The target was 4-diphosphocytidyl-2-C-methyl-D-erythritol kinase from Spiroplasma taiwanense.

Target sequence: MIKSYAKVNLFLKVYKLKGKYHKIKSLFTIVENLYDEIVINKNKLKMDKIKCNIKKLETENFIYKVLEILRKHKVIKNFYSITLKKNIPLGSGLGGGSSNAISVAKAFTNNKKILKKIAKKIGMDCYFFIKEFNTAYVKGYGNRVYKRRTRVIIKKENLIFTNIEVDTKLVYSQFDKIESWKNRKEQNMLTIPALSLYPELVKFANLGFMSGSGSTFIKNNKNKP

Starting minibinder sequence: MNITEKIVDKVVKLIRKQTKDIKKGKDGKEVKKKRKKEVKKVRKMIKKSDLFENGKRFLLNLLKQLVIQWKARRKEKKKKK

Folding the sequences together gives this model.
């Protein structure tokens, strides 16, 4: 059984779009006790198959693409049955899909070139998970990952789960539309764009600060429950 | 409903009104004037409240961004003409 951990952004600075992708500067840390559970078994079905407690992830899942890339590069020859127990909420700013993708890839290879090809196809958060650091600064297009010497401990009890599924692409598009690159003082520069699209999140912004594009918030230390 | 909940509710209502206005193409001078007046009233409530300074700063900035979104919408319409 593989543990596929969530991450949070302790801060997230986003720069004005100049090309295809936004540059960022962020501090990532894993959530020590929040992870998806993955079991990988070879099968004889001539196709990859995912069983998941969230039905749509049985068809719409980055893991299929990962296994396809691994076969293309002759890392694997076979097809696999994947059992995936999702504990990390979808569209939550916690990197669950990217974590699942890299966790599966690393079950088959430690080849950095192949892992980076997977990250390029899947998404920015993958580069953090490739490194297996607990806490790291993340720069560039997510691809420059630097270990932070002192770990920052975050547990799921430090989080506010909103049950609102956020579309990251829409949040970045909104960031551009409302010129949020000018809001350099914000700890998470995606919060205002996200709240303008998902106003139900406004009440949580007073209780904590947002991770990623949302919708999960990290509790303020000052007012412990 | 406490003061924090009242302020949050008013901010949520303003965001929803602006979203609806944008979808319906309502961006005329009178709608702008009305929304600015509503924003000013809510800003006053935030400033006089006993919210923590970080909370005040965040909510005031969110209201400021509603105005920016409205201005960006108008720019796009002028450019297409």
């Amino acid at each position: 059984m593989i543990k596929s951990y969530a991450k949070v952004n302790l801060f997230l600075k986003v720069y004005k779009l100049k090309g295809k992708y936004h540059k960022i500067k962020s501090l990532f840390t894993i959530v020590e006790n929040l992870y998806d559970e993955i079991v990988i078994n070879k099968n004889k079905l001539k196709m990859d198959k995912i069983k998941c407690n969230i039905k749509k992830l049985e068809t719409e899942n980055f893991i299929y693409k990962v296994l396809e890339i691994l076969r293309k590069h002759k890392v694997i020859k076979n097809f696999y049955s994947i059992t995936l127990k999702k504990n990390i909420p979808l569209g939550s700013g916690l990197g669950g899909g990217s974590s699942n993708a890299i966790s599966v890839a690393k079950a088959f290879t430690n080849n950095k070139k192949i892992l980076k090809k997977i990250a390029k196809k899947i998404g920015m958060d993958c580069y953090f998970f490739i490194k297996e650091f607990n806490t790291a600064y993340v720069k560039g297009y997510g691809n420059r990952v630097y270990k932070r010497r002192t770990r920052v401990i975050i547990k799921k009890e430090n989080l506010i789960f909103t049950n609102i599924e956020v579309d990251t692409k829409l949040v970045y598009s909104q960031f551009d539309k409302i010129e949020s690159w000018k809001n350099r003082k914000e700890q998470n520069m995606l919060t205002i764009p996200a709240l303008s699209l998902y106003p139900e999140l406004v009440k949580f912004a007073n209780l904590g600060f947002m991770s990623g594009s949302g919708s999960t918030f990290i509790k303020n230390n000052k007012n412990k429950p | 409903m406490n003061i924090t909940e009242k302020i949050v509710d008013k901010v949520v209502k303003l965001i929803r009104k602006q979203t609806k206005d944008i979808k319906k193409g309502k961006d005329g001078k009178e709608v702008k004037k009305k929304r600015k007046k509503e924003v000013k009233k809510v800003r006053k409530m935030i400033k006089k409240s006993d919210l923590f300074e970080n909370g005040k700063r965040f909510l005031l900035n969110l209201l400021k961004q509603l105005v920016i979104q409205w201005k960006a919408r108008r720019k796009e319409k002028k450019k297409k003409k």

All structures and binding outcomes here were predicted, and none was checked by experiment.

The first mutant, Phe58Met in the binder's third helix, was predicted to boost binding greatly. The phenylalanine had lain against Thr191, Ile192, Leu195 and Ala205 of the target; methionine kept Thr191 and Ile192 and traded the others for Glu186. The binder's Asn61 and Leu62 came away from target Ile192, but its Val11 reached target Val202, and its loop residues Leu51 and Phe52 engaged target Asn206, the latter through a backbone hydrogen bond. A slimmer, flexible side chain may have let the whole binder settle better. This became the running best.

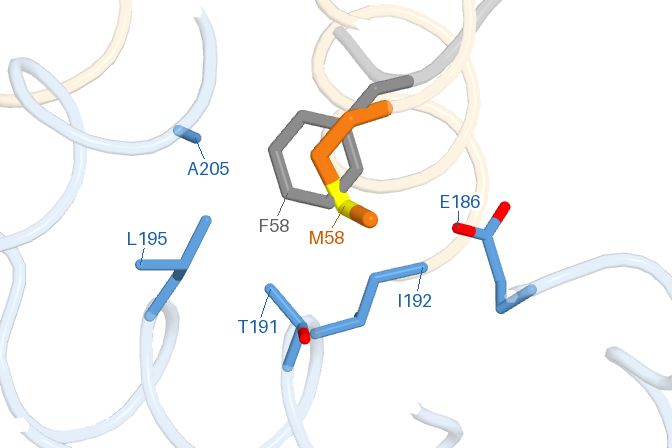
Phe58Met beside target Glu186, Thr191, Ile192, Leu195 and Ala205, with the old side chain gray, the new one orange and target residues blue. In every panel, a dashed line is a polar contact in that particular model; the discussion ignores those that don't recur across predictions.

Phe52Tyr in the loop, together with Leu62Val in helix 3, scored below the running best. Tyrosine gave up the contacts with target Asn206, Lys224 and Pro225, backbone hydrogen bond included, and touched Lys222 instead. Valine still met target Leu195, although its branched side chain generally suits a helix less well than leucine. Either change could have been responsible.

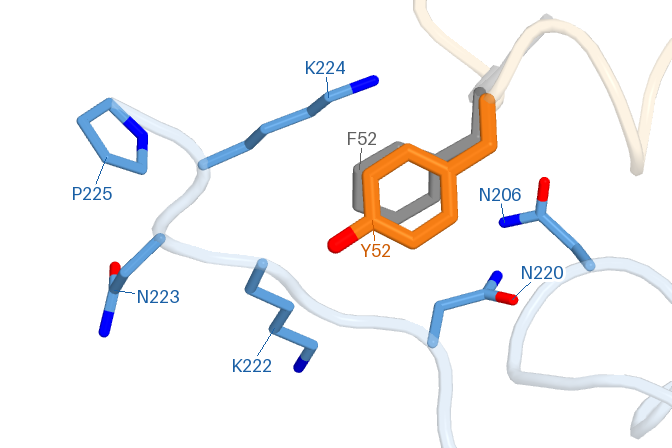
Phe52Tyr with target Asn206, Lys222, Lys224 and Pro225.

Asn54Asp and Gln65Glu, both in helix 3, left computed binding about where it was. Aspartate lost the contact with target Phe209, while glutamate kept the hydrogen bond to target Asn183, stayed against Ile192 and added Ile178. Elsewhere the binder drew away from target Asn206 and Thr191 and picked up Lys185 and Ser196. Gains and losses may have cancelled, and neither change was kept.

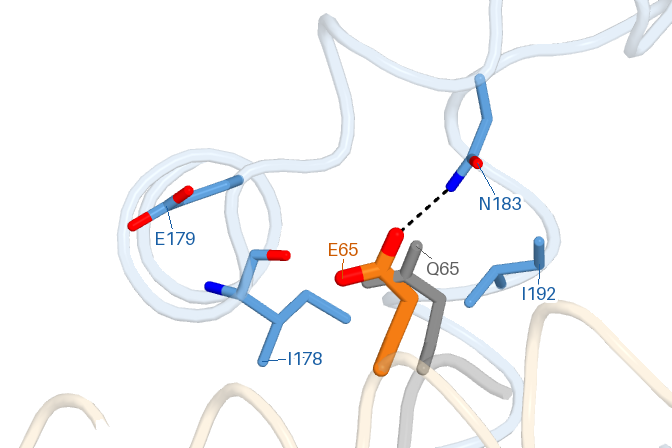
Gln65Glu among target Ile178, Glu179, Asn183 and Ile192.

The helix 3 pair Leu59Val and Asn61Pro was strongly disfavored by the calculation. The leucine had only grazed target Val202, and valine made no lasting contact. Proline replaced a hydrogen bond to target Glu186 with a contact to Ile192, and the binder's loop lost its hydrogen bond to target Asn206. Proline lacks the backbone NH that a helix relies on, so it was the likelier culprit, though it was never tried alone.

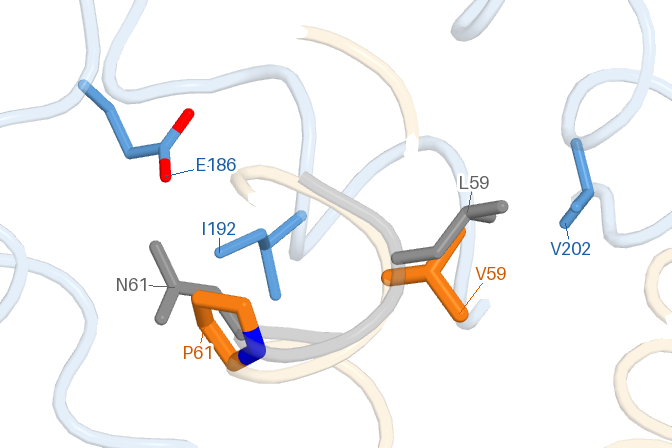
Asn61Pro and Leu59Val with target Glu186, Ile192 and Val202.

Gln65His scored about level with the running best and was not carried forward. Glutamine had hydrogen-bonded to target Asn183 and leaned on Ile192, whereas histidine rested against Ile178. The binder's Leu62 gained target Ser196, and its Asn54 left target Phe209. In this background, the bond to Asn183 seemed replaceable.

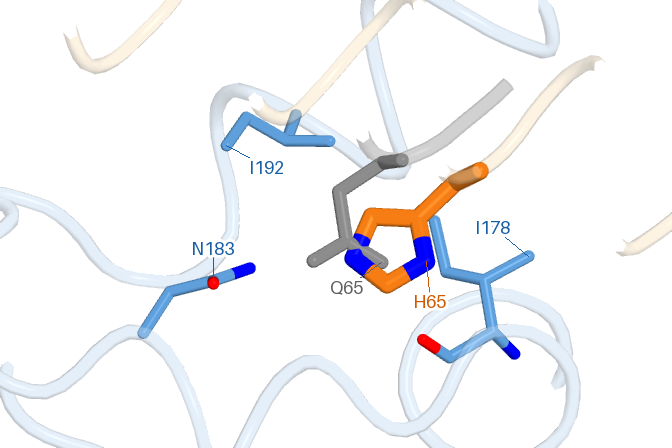
Gln65His near target Ile178, Asn183 and Ile192.

With Ile15Thr, in the binder's first helix, computed binding went down. Both side chains touched target Ser196 and Pro199, so no lost partner explained the drop. Threonine is smaller and more polar, and it probably made a poorer cover for the nonpolar proline ring.

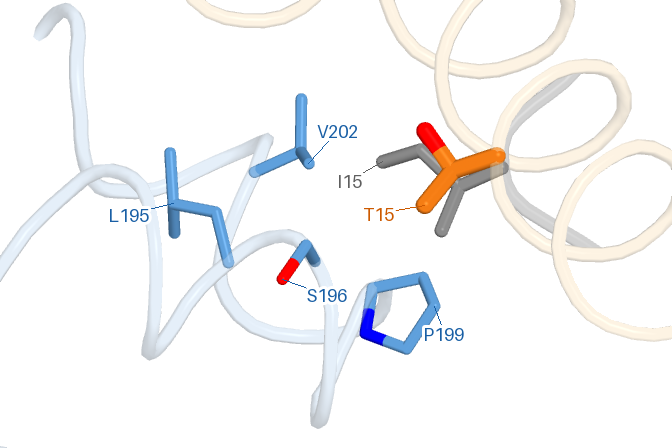
Ile15Thr facing target Leu195, Ser196, Pro199 and Val202.

The loop change Phe52Lys made little difference to predicted binding. Lysine held none of the phenylalanine's contacts with target Asn206, Lys224 and Pro225, and the binder's Val11, Leu51 and Asn54 also lost partners. New contacts from helix 3 to target Lys185, Ile192 and Ser196 may have compensated. The aromatic ring appeared dispensable here, but the running best stayed as it was.

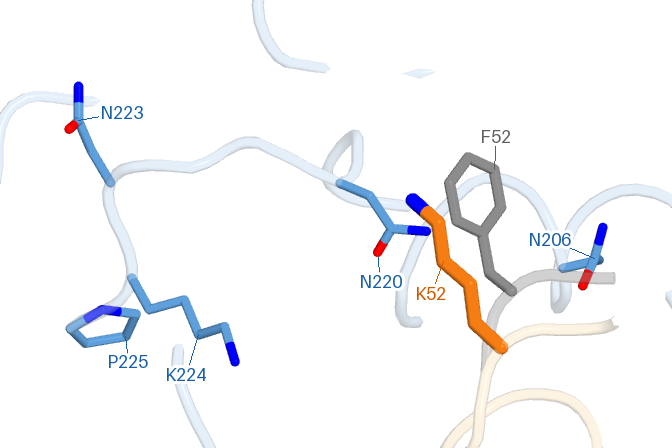
Phe52Lys with target Asn206, Asn220, Lys224 and Pro225.

Asn61Glu was neither favored nor disfavored by the calculation, and was not kept. The hydrogen bond to target Glu186 disappeared, and the new glutamate lay against target Asn183 and Ile192. Since that bond could go at no evident cost, its loss was unlikely to explain the earlier result with proline.

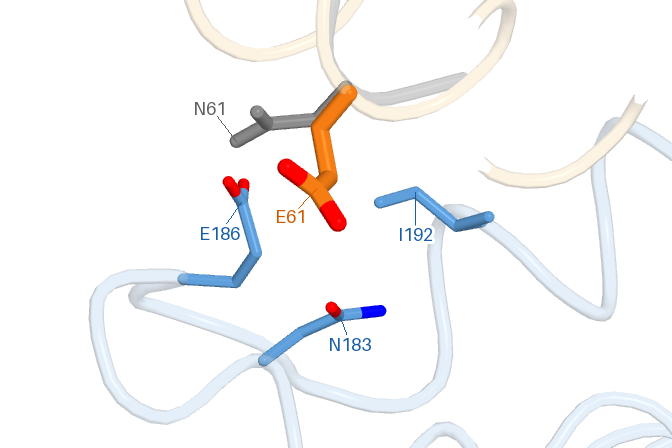
Asn61Glu beside target Asn183, Glu186 and Ile192.

The Val12Asp mutant, in helix 1, was expected to be a much weaker binder. Valine had sat against target Pro199 and Val202, and aspartate retained only Pro199, with nothing else shifting. The likely reason was that a carboxylate pressed against a nonpolar patch must shed water without gaining a polar partner.

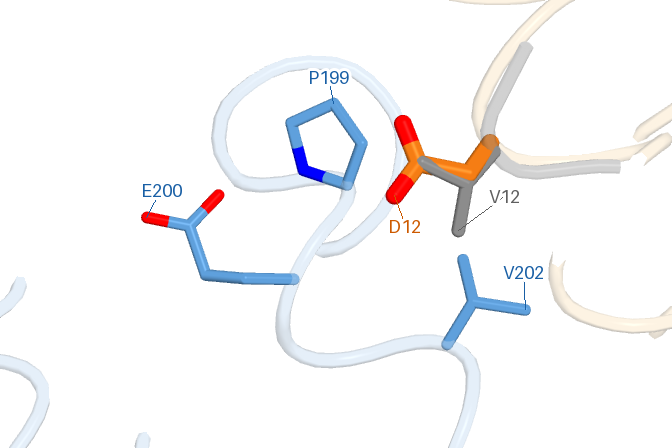
Val12Asp with target Pro199, Glu200 and Val202.

Gln69Asn and Ala72Arg, farther along helix 3, together scored above the running best. Asparagine preserved the contact with target Ile178. Where alanine had made no persistent contact, arginine formed a salt bridge with target Glu179, lay along that residue and hydrogen-bonded to the backbone of Ile178. The binder's Gln65 also gained a bond to that backbone, while its Met58 left target Glu186 and Ile192 and its Phe52 lost the bond to target Asn206. The new polar contacts plausibly outweighed those losses. Both changes joined Phe58Met in the running best.

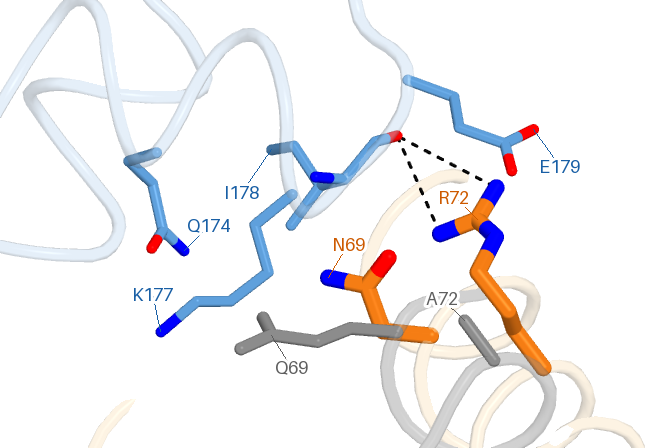
Ala72Arg and Gln69Asn with target Gln174, Lys177, Ile178 and Glu179.

Arg72Gly was predicted to diminish binding relative to this new running best. Glycine offered neither the salt bridge to target Glu179 nor the bond to the Ile178 backbone. With the binder's Asn69 still present, this supported a contribution from the arginine itself, although glycine's tendency to loosen helices could have added to the cost.

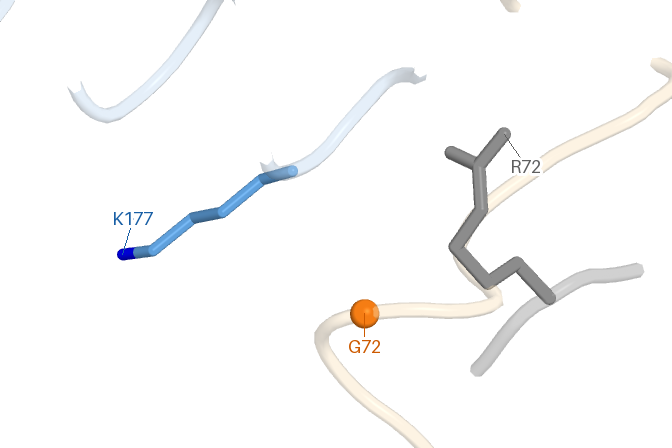
Arg72Gly near target Lys177, with the old binder laid onto the new pose.

Computed binding went down sharply with Glu53Gly, at the start of helix 3. Neither residue had a stable contact with the target. The neighboring binder residue Asn54 lost a hydrogen bond to target Asn220, yet contacts appeared elsewhere, including a salt bridge from binder Arg57 to target Glu186. The contacts did not account for so large a fall; glycine may have destabilized the beginning of the helix.

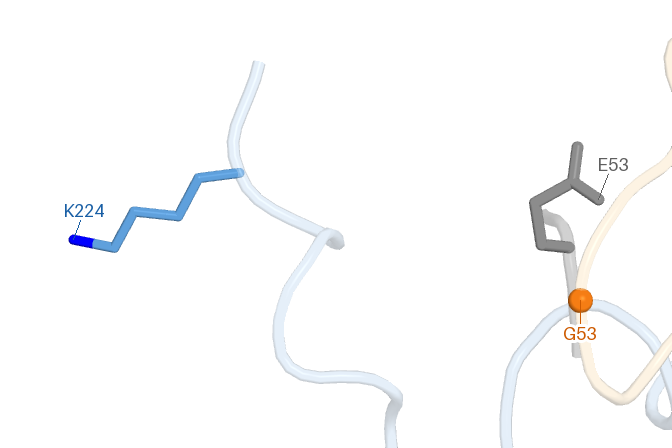
Glu53Gly with target Lys224.

Phe52Lys combined with Asn54Ser was disfavored by the calculation. In the running best the phenylalanine now lay against target Asn220 and Lys224, and lysine merely brushed Asn220. Serine lost the asparagine's contact with target Phe209 and its bond to Asn220. Farther off, binder Gln65 lost its hydrogen bonds to target Ile178 and Asn183. Phe52Lys alone had been tolerated earlier, so the serine, the combination or the altered background could have made the difference.

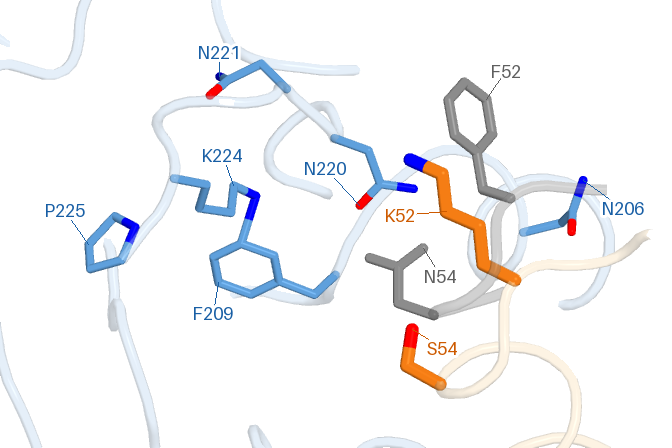
Phe52Lys and Asn54Ser among target Asn206, Phe209, Asn220 and Lys224.

Gln65His, tried again on the design carrying Asn69 and Arg72, scored below the running best. Histidine reproduced the glutamine's hydrogen bonds to target Asn183 and the Ile178 backbone, and still touched Ile178 and Ile192, so the contacts gave no clear explanation. The same change had been neutral before. Perhaps glutamine became harder to replace once it also bonded to the target backbone, where a rigid ring might fit less comfortably.

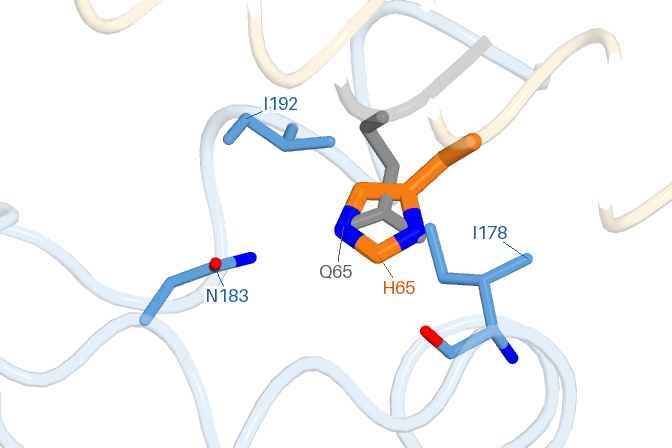
Gln65His with target Ile178, Asn183 and Ile192.

The helix 3 mutant Leu62Phe was expected to be a weaker binder. Phenylalanine kept the leucine's contacts with target Ile192 and Leu195 and added Ser196, and further contacts appeared elsewhere. Touching more of the target evidently did not guarantee a better fit. Together with the earlier mutant containing Leu62Val, this suggested that leucine's size and shape suited the site.

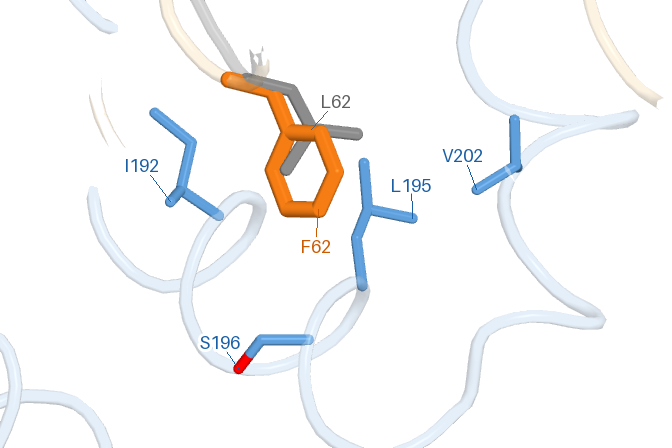
Leu62Phe against target Ile192, Leu195, Ser196 and Val202.

Arg16Lys in helix 1, paired with Gln65His, was predicted to diminish binding. Lysine touched target Pro199 as arginine had. Histidine this time only rested on target Ile178, without the hydrogen bonds or the Ile192 contact. The binder's Asn54, Asn61 and Asn69 also lost interactions, though its Arg57 gained target Lys185 and Glu186. Because Gln65His alone had been disfavored in this background, there was no need to blame the lysine.

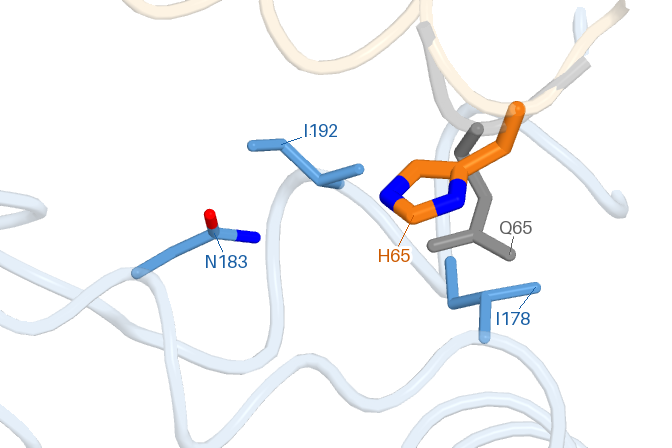
Gln65His beside target Ile178, Asn183 and Ile192, with the old binder laid onto the new pose.

The best design overall carried Phe58Met, Gln69Asn and Ala72Arg. It scored far above the starting design, and its interface was predicted with confidence.

Final sequence: MNITEKIVDKVVKLIRKQTKDIKKGKDGKEVKKKRKKEVKKVRKMIKKSDLFENGKRMLLNLLKQLVINWKRRRKEKKKKK

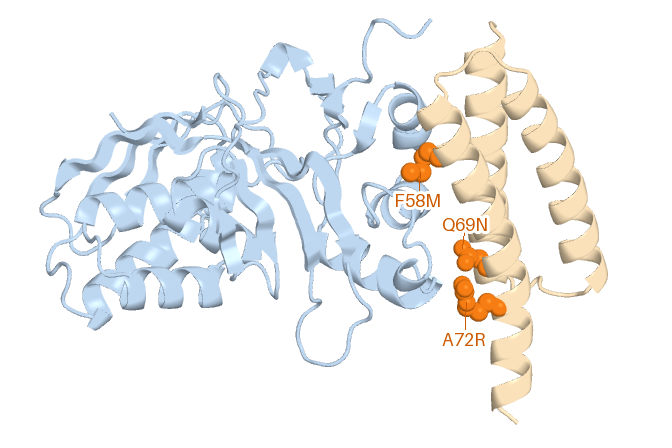
The whole final complex, with the target pale blue, the binder pale orange and the side chains that differ from the start as orange spheres.

Against this target, the predictions favored nonpolar contacts from helices 1 and 3, extended by polar ones along helix 3. On helix 1, the binder's Val8, Val11, Val12 and Ile15 covered the target surface around Pro199 and Val202, with hydrophobic side chains preferred where tested, at 12 and 15. On helix 3, flexible methionine was much preferred to phenylalanine at 58, beside target Thr191, and leucine suited 62, against target Ile192 and Leu195. Glutamine at 65 and arginine at 72 supplied hydrogen bonds to the target's Ile178 backbone, with the glutamine also reaching Asn183 and the arginine pairing with Glu179.

Binder positions 52 and 61 were more forgiving, accepting lysine and glutamate respectively in the earlier background. The predictions argued against aspartate at 12, threonine at 15, an aromatic ring at 58 or 62, and histidine at 65 once Asn69 and Arg72 were in place. They also disfavored every mutant that put glycine or proline into helix 3, even at a position that made no lasting contact with the target.